# Swapping residues in an antibody Fv against ferrous iron transport protein A

The starting design is an antibody Fv that sits across a helix and neighboring strands of ferrous iron transport protein A from an unclassified Clostridium. Every structure and every effect on binding described here comes from computation, not experiment.

Target sequence: MSIVDLRPGENGYIYNIKCDDKLSKRLLALGCIEGTKVTFKASAPLGDPVIINIRGFDLAIRKKDAKNIHIKEA

Starting design: VH: EVKLVESEGGLVQPGSSMKFSCTASGFTFSEAMMAWVRQVPGKGLEWVANIAPGLDLTDYLDSLKSRFIISRDNAKNILYLQMSSLKSEDTATYYCARISNGNALAYWGQGTTLTVSS VL: DIVMTQSQKFMSTSVGDRVSVTCKASQNIVFLLAWYQQKPGQSPKALIYSATSRASGVPDRFTGSGSGTDFTLTINNVQSEDLAYFCQQSLQFTLTFGGGTKLEIK

The predicted pose of the binder on its target:
């Protein structure tokens, strides 16, 4: 499952990240690794982008990229 | 208590270089995203740069990217701003800040003033 | 680049009044907006983050509202000091501030 399967306020735990190099580096720079808790915060009215919280940082990501962030449910 | 203390400011001539430091305490500096923000006297706030906790990942205001370098020393809990080729429009109070919830600047230093004048 | 516009640079009000400071983003920033208060000669102080959440120690007379492109800081029971208020967006860790709004207390 991925971040897009979460609803607002729901948490997931990072299992695998298959994003492009730029986004993957940004996530790693924020301390986002396997087992890191991620919270789905909200999305724009049209569903894109989505806002997630990782280690206290809010990050806007495209829905297409969110599909490549694989999680396990809490 | 979170505390951010910028180094002493100064008066320099155009074309000079200057380096500000910001000493941090009261939190785990190596895990924090840090920023520099400046303010021209009597004017609004202008973001200068961010530095992530990991990978030395940085972001800059585009107009300053070629002249300003943000860096950090996690062993000493110090944030730096190296400024080169200074211009009169760089005259401002410079604030060290920590990015926190909602990507807001929750903690600010007291500010340090750079004056670039002939 | 995301431009943040505070169309009212200066607002006259009185102690005890309710005042609304507005901020408009040039593109949708969802809820990634913060409000700051700055007193003359002091560093800015965060009031609101994530459009509606009060920062620690901030009294409930400060209320943030809005999402997308239109945001409002409501200040109930205005105090007797001249203060400046700034909005700030942080959609992808590049920060942009509005030009600021100063309250003049009569």
């Amino acid at each position: 499952m991925s971040i897009v399967d979460l609803r607002p306020g729901e948490n997931g735990y990072i299992y695998n990240i298959k994003c492009d190099d730029k986004l993957s580096k940004r996530l790693l720079a924020l301390g986002c690794i396997e087992g890191t808790k991620v919270t789905f915060k909200a999305s724009a009215p049209l569903g894109d982008p989505v806002i997630i919280n990782i280690r206290g940082f809010d990050l806007a990501i495209r829905k297409k990229d969110a599909k490549n962030i694989h999680i396990k449910e809490a | 208590e979170v505390k951010l203390v910028e180094s002493e400011g100064g008066l320099v001539q155009p074309g000079s270089s200057m380096k500000f430091s910001c000493t941090a305490s009261g939190f785990t500096f190596s895990e924090a995203m840090m920023a520099w923000v400046r303010q021209v006297p009597g004017k609004g706030l202008e973001w200068v740069a961010n530095i992530a906790p990991g990978l030395d990942l940085t972001d800059y205001l585009d107009s300053l990217k070629s002249r300003f370098i943000i860096s950090r020393d996690n062993a000493k809990n110090i944030l730096y701003l190296q400024m080169s080729s200074l211009k009169s429009e760089d005259t401002a109070t410079y604030y060290c800040a920590r990015i926190s919830n909602g990507n807001a600047l929750a903690y600010w230093g007291q500010g340090t003033t750079l004056t670039v004048s002939s | 680049d995301i431009v943040m516009t505070q169309s009212q640079k200066f607002m006259s009000t009185s102690v005890g009044d309710r005042v609304s400071v507005t901020c408009k983003a040039s593109q949708n920033i969802v809820f990634l907006l913060a409000w700051y208060q700055q007193k003359p000669g002091q560093s800015p102080k965060a009031l609101i983050y994530s459009a509606t959440s009060r920062a620690s120690g901030v009294p409930d007379r400060f209320t943030g509202s809005g999402s997308g492109t239109d945001f409002t800081l409501t200040i109930n029971n205005v105090q007797s000091e001249d203060l400046a208020y700034f909005c700030q967006q942080s959609l992808q860790f590049t920060l942009t501030f509005g030009g600021g709004t100063k309250l003049e207390i009569k």

Numbering runs sequentially along each chain, not by an antibody scheme. Heavy-chain CDR-H2 covers the target helix around Lys25 to Leu30, and heavy-chain Asp59 forms a salt bridge with target Arg26. Heavy-chain Met33 rests on target Phe57, while heavy-chain Asn103 hydrogen-bonds to the backbone of target Asp58. Light-chain Val30, Phe31 and Leu32 gather around target Ile51, and light-chain Leu91 and Phe93 meet target Ala60 and Leu59, respectively. Each candidate is made from, and compared with, the best design so far, called the working design.

1. Heavy-chain Gly54→Leu + Asp59→Asn + Asn101→Phe is predicted to be very harmful. In the working design, heavy-chain Gly54 makes a backbone hydrogen bond with target Ala29, and heavy-chain Asn101 has no steady partner. Neutralizing heavy-chain Asp59 would remove its salt bridge to target Arg26, but the candidate cannot be placed reliably, so that cause is only a possibility.

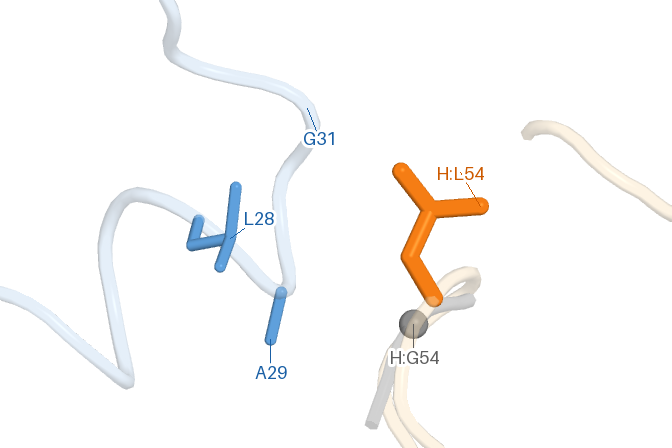
Heavy-chain Gly54→Leu is shown beside target Leu28, Ala29 and Gly31, with the old residue gray, the new orange and the target blue. Each close-up shows one of several predicted models, with close polar atoms joined by dashes; the text follows the consensus of the predictions, so the two can differ.

2. With heavy-chain Glu31→Asn + light-chain Gln92→Val + Phe93→Leu, predicted affinity increases, and this becomes the working design. Light-chain Leu93 keeps the old ring's contacts with target Leu30 and Leu59 but leaves Arg26. Light-chain Val92 now grazes the target, and heavy-chain position 31 stays peripheral. Nearby, light-chain Leu91 gains a backbone hydrogen bond with target Ala60, and heavy-chain Ala52 meets target Ala29. The loops may be seating better, though no single swap can take the credit.

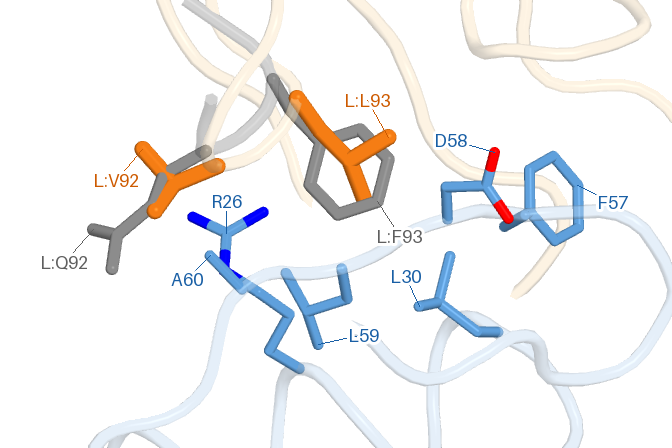
Light-chain Gln92→Val + Phe93→Leu is shown with target Arg26, Leu30, Leu59 and Ala60.

3. Predicted affinity decreases sharply with heavy-chain Met33→Gln + Asp59→Leu. Glutamine puts a polar amide where methionine lies against target Phe57, and leucine cannot pair with the charge of target Arg26. Either loss could matter, but no dependable structure emerges to distinguish them.

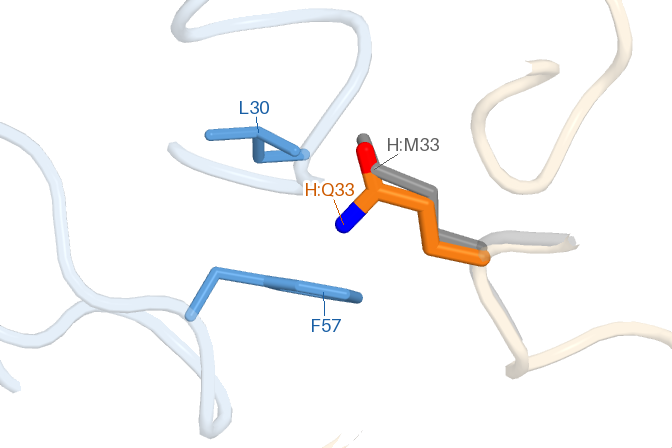
Heavy-chain Met33→Gln is overlaid on the earlier pose near target Leu30 and Phe57.

4. Heavy-chain Leu55→Ile + Asn103→Lys + light-chain Val92→Trp is predicted to be strongly harmful. Beforehand, heavy-chain Leu55 covers target Leu28 and Ala29, and heavy-chain Asn103 holds the backbone of target Asp58. Altered branching, a new charge or a bulky indole might disrupt the fit, but the candidate's placement is too uncertain to say.

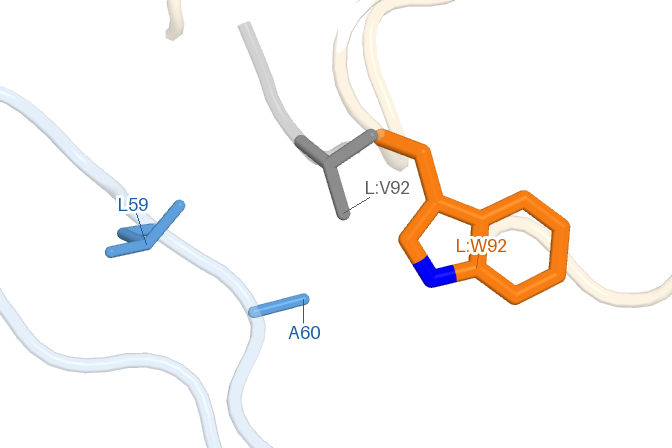
Light-chain Val92→Trp is overlaid on the earlier pose near target Leu59 and Ala60.

5. Heavy-chain Gly54→Phe + Ile99→Tyr is predicted to be helpful, and both swaps carry forward. Heavy-chain Phe54 keeps the backbone bond to target Ala29 and spreads its ring over target Ala29, Leu30, Gly31 and Arg55. Heavy-chain position 99 has no steady contact before or after, so the new packing is the likelier cause: small target residues leave room for a flat ring. Meanwhile, heavy-chain Leu55 releases target Lys25, and light-chain Phe31 releases target Lys41.

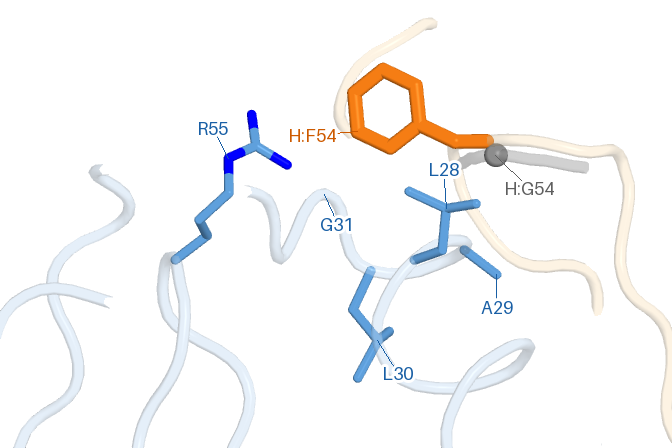
Heavy-chain Gly54→Phe appears with target Ala29, Leu30, Gly31 and Arg55.

6. After heavy-chain Leu55→Phe + Asn103→Gln + light-chain Leu32→Met, predicted affinity decreases greatly. The new residues keep their predecessors' partners, and heavy-chain Gln103 even adds target Phe57. However, heavy-chain Leu57 loses target Lys25 and light-chain Leu93 loses target Leu30, suggesting that the longer side chains disturb the fit along the helix.

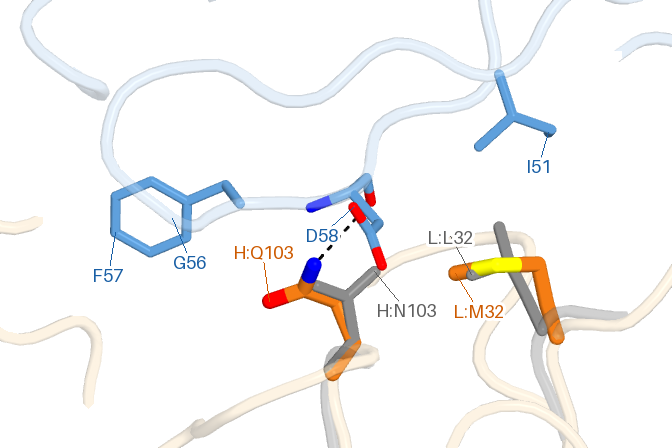
Heavy-chain Asn103→Gln + light-chain Leu32→Met appears with target Ile51, Phe57 and Asp58.

7. For heavy-chain Ala52→Tyr + Asp56→Gly + light-chain Ser53→Lys, predicted affinity increases, and all three enter the working design. Where heavy-chain Ala52 reaches only target Ala29, tyrosine spans target Arg26, Ala29 and Leu30. A ring suits both the flank of an arginine and the nonpolar helix face beside it, which plausibly explains the gain. The other swaps make no steady target contact but could contribute indirectly.

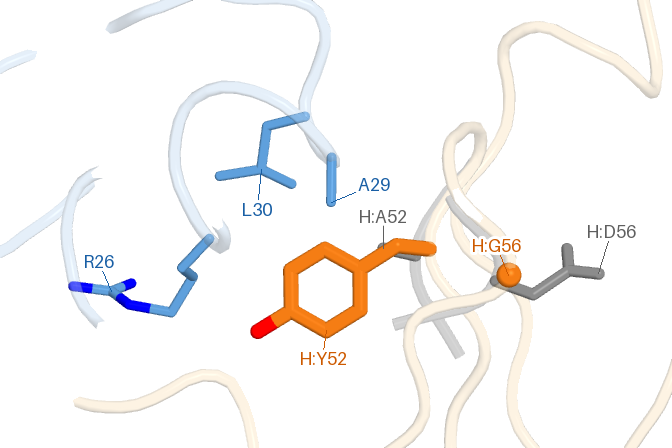
Heavy-chain Ala52→Tyr + Asp56→Gly is drawn with target Arg26, Ala29 and Leu30.

8. Heavy-chain Phe54→Tyr + light-chain Leu32→Arg is predicted to be very harmful. Both retain their packing and add polar bonds: the tyrosine hydrogen-bonds to target Arg55, and the arginine forms a salt bridge with target Asp58. Yet light-chain Phe31 leaves target Ile51, and heavy-chain Pro53 shifts from target Leu30 to Phe57. The new bonds may not repay the disturbed packing and the cost of stripping water from polar groups.

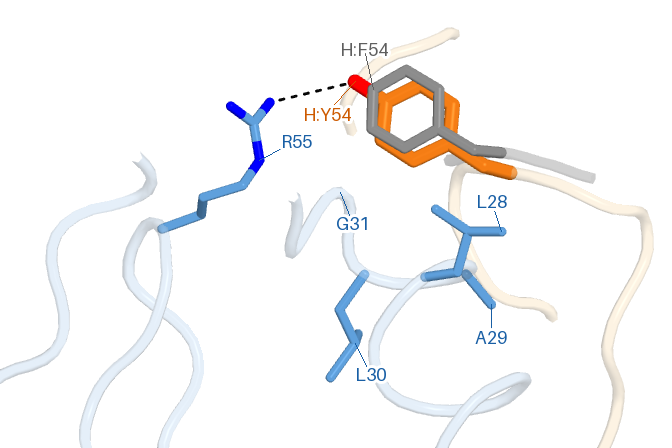
Heavy-chain Phe54→Tyr is drawn with target Ala29, Leu30, Gly31 and Arg55.

9. Heavy-chain Leu57→Arg + Tyr99→Gly + light-chain Asn28→His brings a large decrease in predicted affinity. Heavy-chain Leu57 lies against target Lys25, Arg26 and Ala29, so arginine there could meet charge repulsion. The other replaced residues only graze target Phe57 and Pro45. Without a trustworthy model of the complex, repulsion remains a guess.

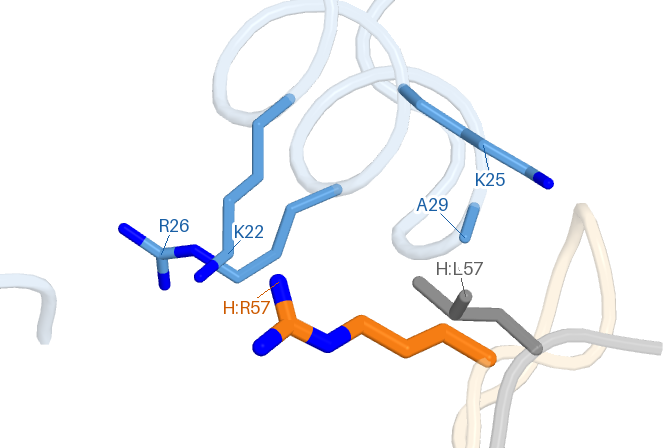
Heavy-chain Leu57→Arg is overlaid on the earlier pose near target Lys22, Lys25, Arg26 and Ala29.

10. Predicted affinity decreases steeply with heavy-chain Met33→Val + Phe54→Met + Ser100→Gln. The valine still meets target Phe57, and the glutamine only brushes target Gly56. Heavy-chain Met54 holds target Ala29 but gives up Leu30 and Gly31, probably because a flexible chain covers less than a ring. Light-chain Leu93 also loses target Leu30, and light-chain Lys53 approaches the like charge of target Lys41.

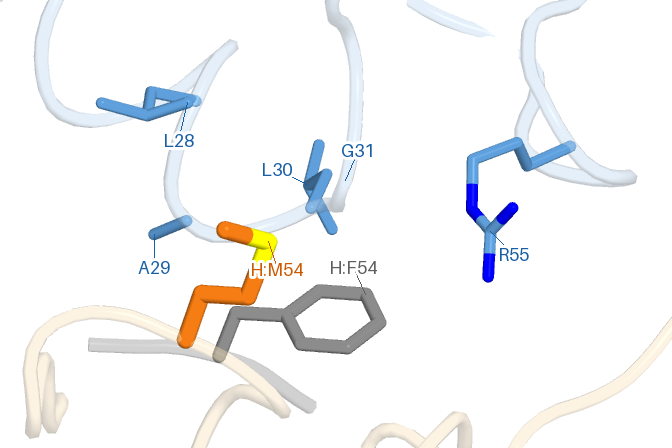
Heavy-chain Phe54→Met is shown with target Ala29, Leu30, Gly31 and Arg55.

11. Heavy-chain Phe54→Val + light-chain Ser50→Phe is predicted to be highly harmful. Valine, like methionine, retains only target Ala29. Light-chain Phe50 gains target Lys41 and Asp58, and the heavy-chain Gly102 backbone bonds to that aspartate, but light-chain Leu32 and Leu93 lose target Asp58 and Leu30, respectively. Gains on the strands apparently cannot offset uncovering the helix.

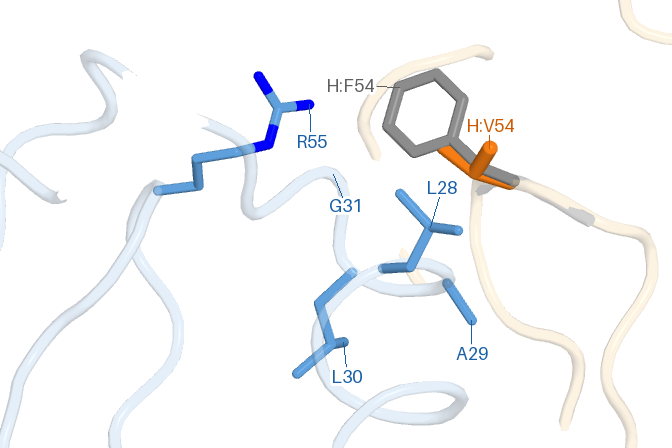
Heavy-chain Phe54→Val is shown with target Ala29, Leu30, Gly31 and Arg55.

12. With heavy-chain Tyr52→Trp + Tyr99→Lys + Gly102→Val, predicted affinity decreases sharply. Tryptophan may be too large for tyrosine's place against target Arg26, Ala29 and Leu30. The other swaps could reshape CDR-H3 where it skims target Phe57 and Asp58. No reliable pose is available to check either idea.

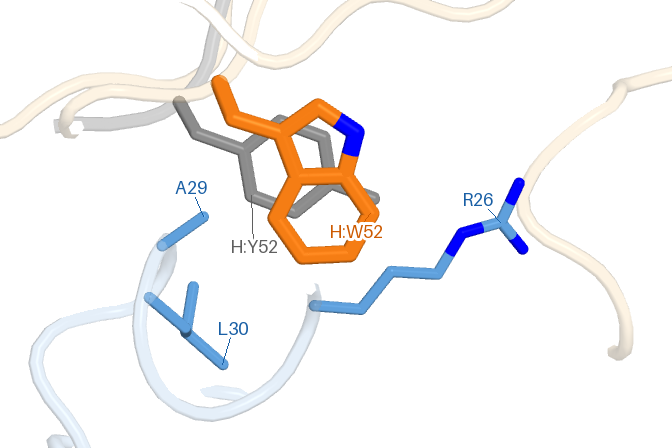
Heavy-chain Tyr52→Trp is overlaid on the earlier pose near target Arg26, Ala29 and Leu30.

13. Heavy-chain Phe54→Val + Tyr99→Trp + Asn103→Arg is predicted to be very harmful. The tryptophan now presses on target Phe57, but valine again gives up target Leu30 and Gly31, and arginine lacks asparagine's bond to the target Asp58 backbone. Light-chain Leu93 also leaves target Leu30. These losses seem to outweigh the added aromatic contact.

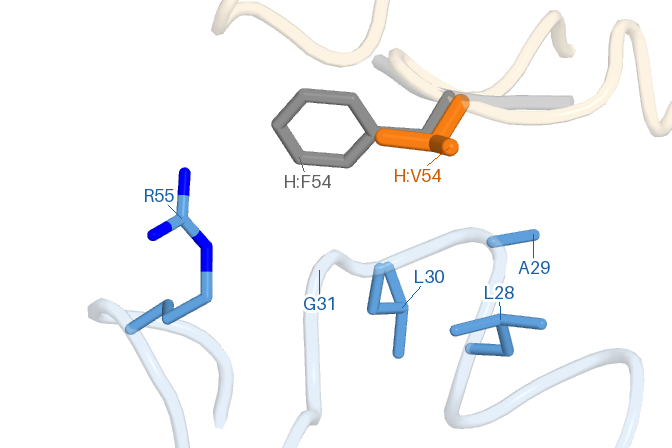
Heavy-chain Phe54→Val appears beside target Leu28 through Gly31 and Arg55.

14. A large decrease in predicted affinity follows heavy-chain Asn31→Thr + Tyr52→His + Asn103→Arg. The threonine stays peripheral, while histidine trades packing against target Arg26 for a hydrogen bond. Heavy-chain Arg103 keeps the target Asp58 backbone bond this time but leans on target Phe57 and Leu59, and light-chain Leu93 loses target Leu30. Preserving that bond appears insufficient when the surrounding packing changes.

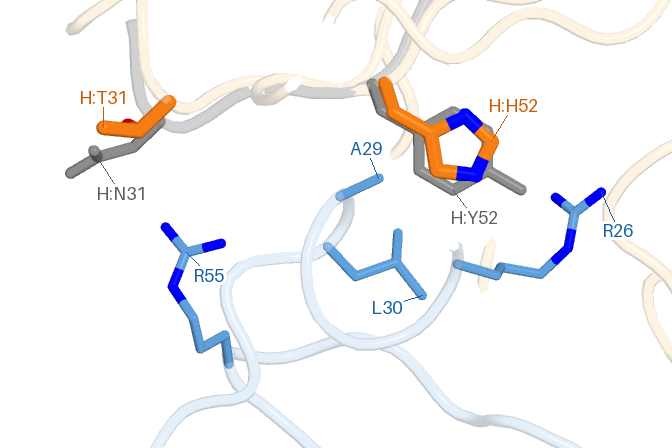
Heavy-chain Asn31→Thr + Tyr52→His appears with target Arg26, Ala29, Leu30 and Arg55.

15. Heavy-chain Leu55→Val + Asn103→Gln + light-chain Leu32→Ser is predicted to be strongly harmful. The valine and glutamine retain the earlier partners, and light-chain Leu93 picks up target Leu59. Light-chain Ser32, however, hardly reaches target Ile51 and no longer meets Asp58. A small polar residue probably covers this surface poorly, although the heavy-chain swaps may share the blame.

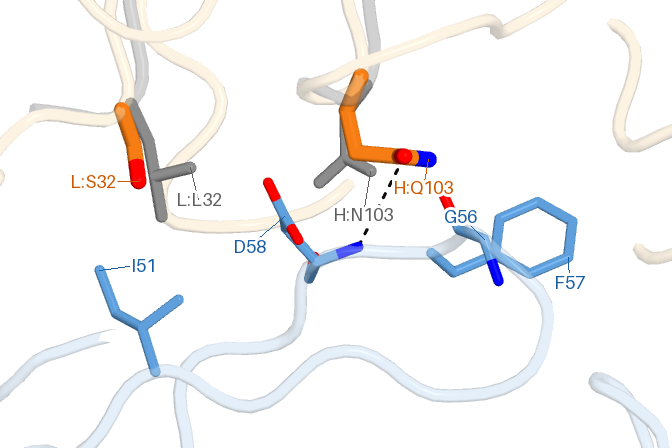
Heavy-chain Asn103→Gln + light-chain Leu32→Ser is drawn with target Ile51, Phe57 and Asp58.

16. With heavy-chain Asn31→Gln + Pro53→Phe, predicted affinity decreases, though less severely. The glutamine merely brushes target Arg55, as asparagine does. Heavy-chain Phe53 keeps target Leu30 and adds Phe57, but heavy-chain Phe54 loses that leucine. The adjacent rings may compete for space, or the loop may miss proline's rigidity.

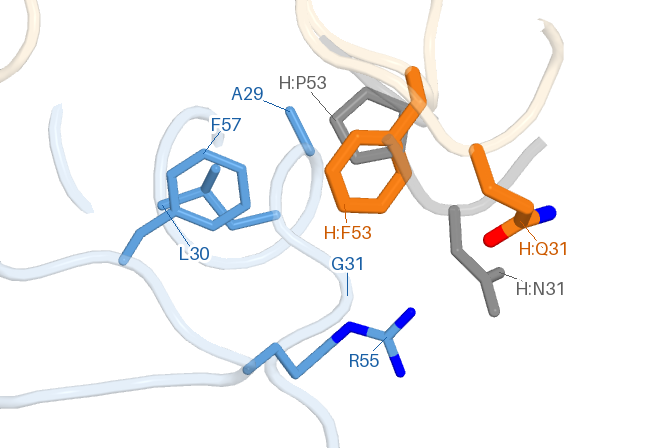
Heavy-chain Asn31→Gln + Pro53→Phe is drawn with target Leu30, Arg55 and Phe57.

17. Heavy-chain Tyr52→Phe + Leu55→Val + light-chain Leu32→Tyr is predicted to be very harmful. Each position keeps its partners, and light-chain Tyr32 adds a hydrogen bond to target Asp58. Around it, light-chain Val30 and Phe31 lose target Ile51 as light-chain Leu91 gains it, and light-chain Leu93 loses target Leu30. The new tyrosine may be crowding its neighbors, though its effect is not isolated.

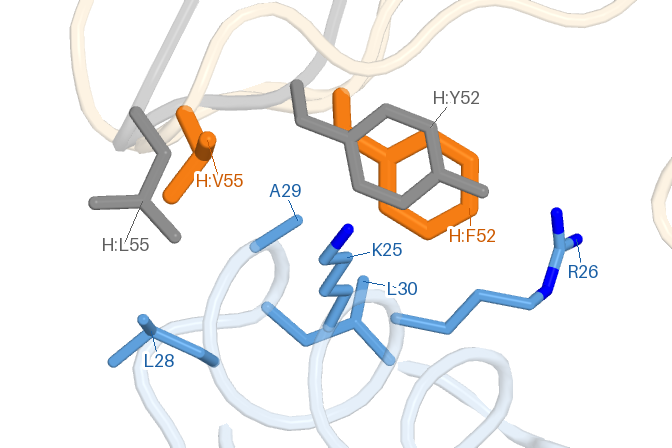
Heavy-chain Tyr52→Phe + Leu55→Val is shown with target Lys25, Arg26, Leu28, Ala29 and Leu30.

The best design overall is candidate 7, whose predicted affinity is far above that of the start and whose interface is modelled with confidence. It carries heavy-chain Glu31→Asn + Ala52→Tyr + Gly54→Phe + Asp56→Gly + Ile99→Tyr and light-chain Ser53→Lys + Gln92→Val + Phe93→Leu.

Final design: VH: EVKLVESEGGLVQPGSSMKFSCTASGFTFSNAMMAWVRQVPGKGLEWVANIYPFLGLTDYLDSLKSRFIISRDNAKNILYLQMSSLKSEDTATYYCARYSNGNALAYWGQGTTLTVSS VL: DIVMTQSQKFMSTSVGDRVSVTCKASQNIVFLLAWYQQKPGQSPKALIYSATKRASGVPDRFTGSGSGTDFTLTINNVQSEDLAYFCQQSLVLTLTFGGGTKLEIK

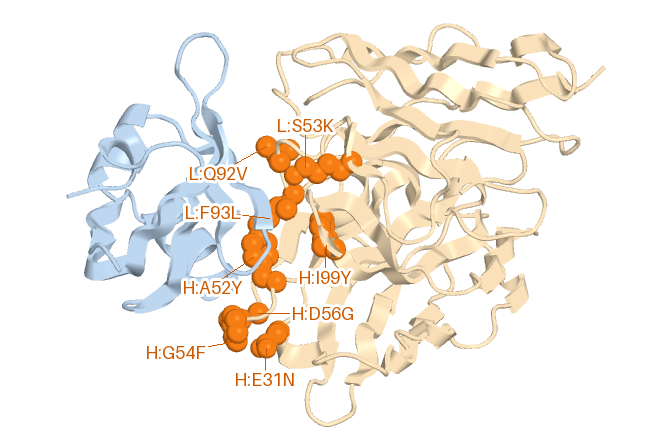
The final complex shows the target in pale blue and the binder in pale orange, with side chains that differ from the start as orange spheres.

Against this target, the predictions favor broad nonpolar coverage of the helix, especially Ala29 and Leu30. Heavy-chain Tyr52 and Phe54 supply aromatic rings, with the latter's backbone bonded to target Ala29, while heavy-chain Pro53, Leu55 and Leu57 and light-chain Leu93 fill in around them. On the strands, they favor heavy-chain Met33 against target Phe57, the short amide of heavy-chain Asn103 at the target Asp58 backbone, light-chain Leu91 on target Ala60, and hydrophobic light-chain Val30, Phe31 and Leu32 around target Ile51.

Because the swaps come in groups, the cautions are inferences. The predictions disfavor aliphatic replacements for heavy-chain Phe54, positive charge facing target Lys25 and Arg26, and changes to heavy-chain Leu55, heavy-chain Asn103 or light-chain Leu32. Both candidates that replace heavy-chain Asp59 also fare badly, although its salt bridge is not among the final contacts. Above all, they disfavor gaining a polar bond or an extra ring at the expense of existing packing on target Leu30 or Ile51.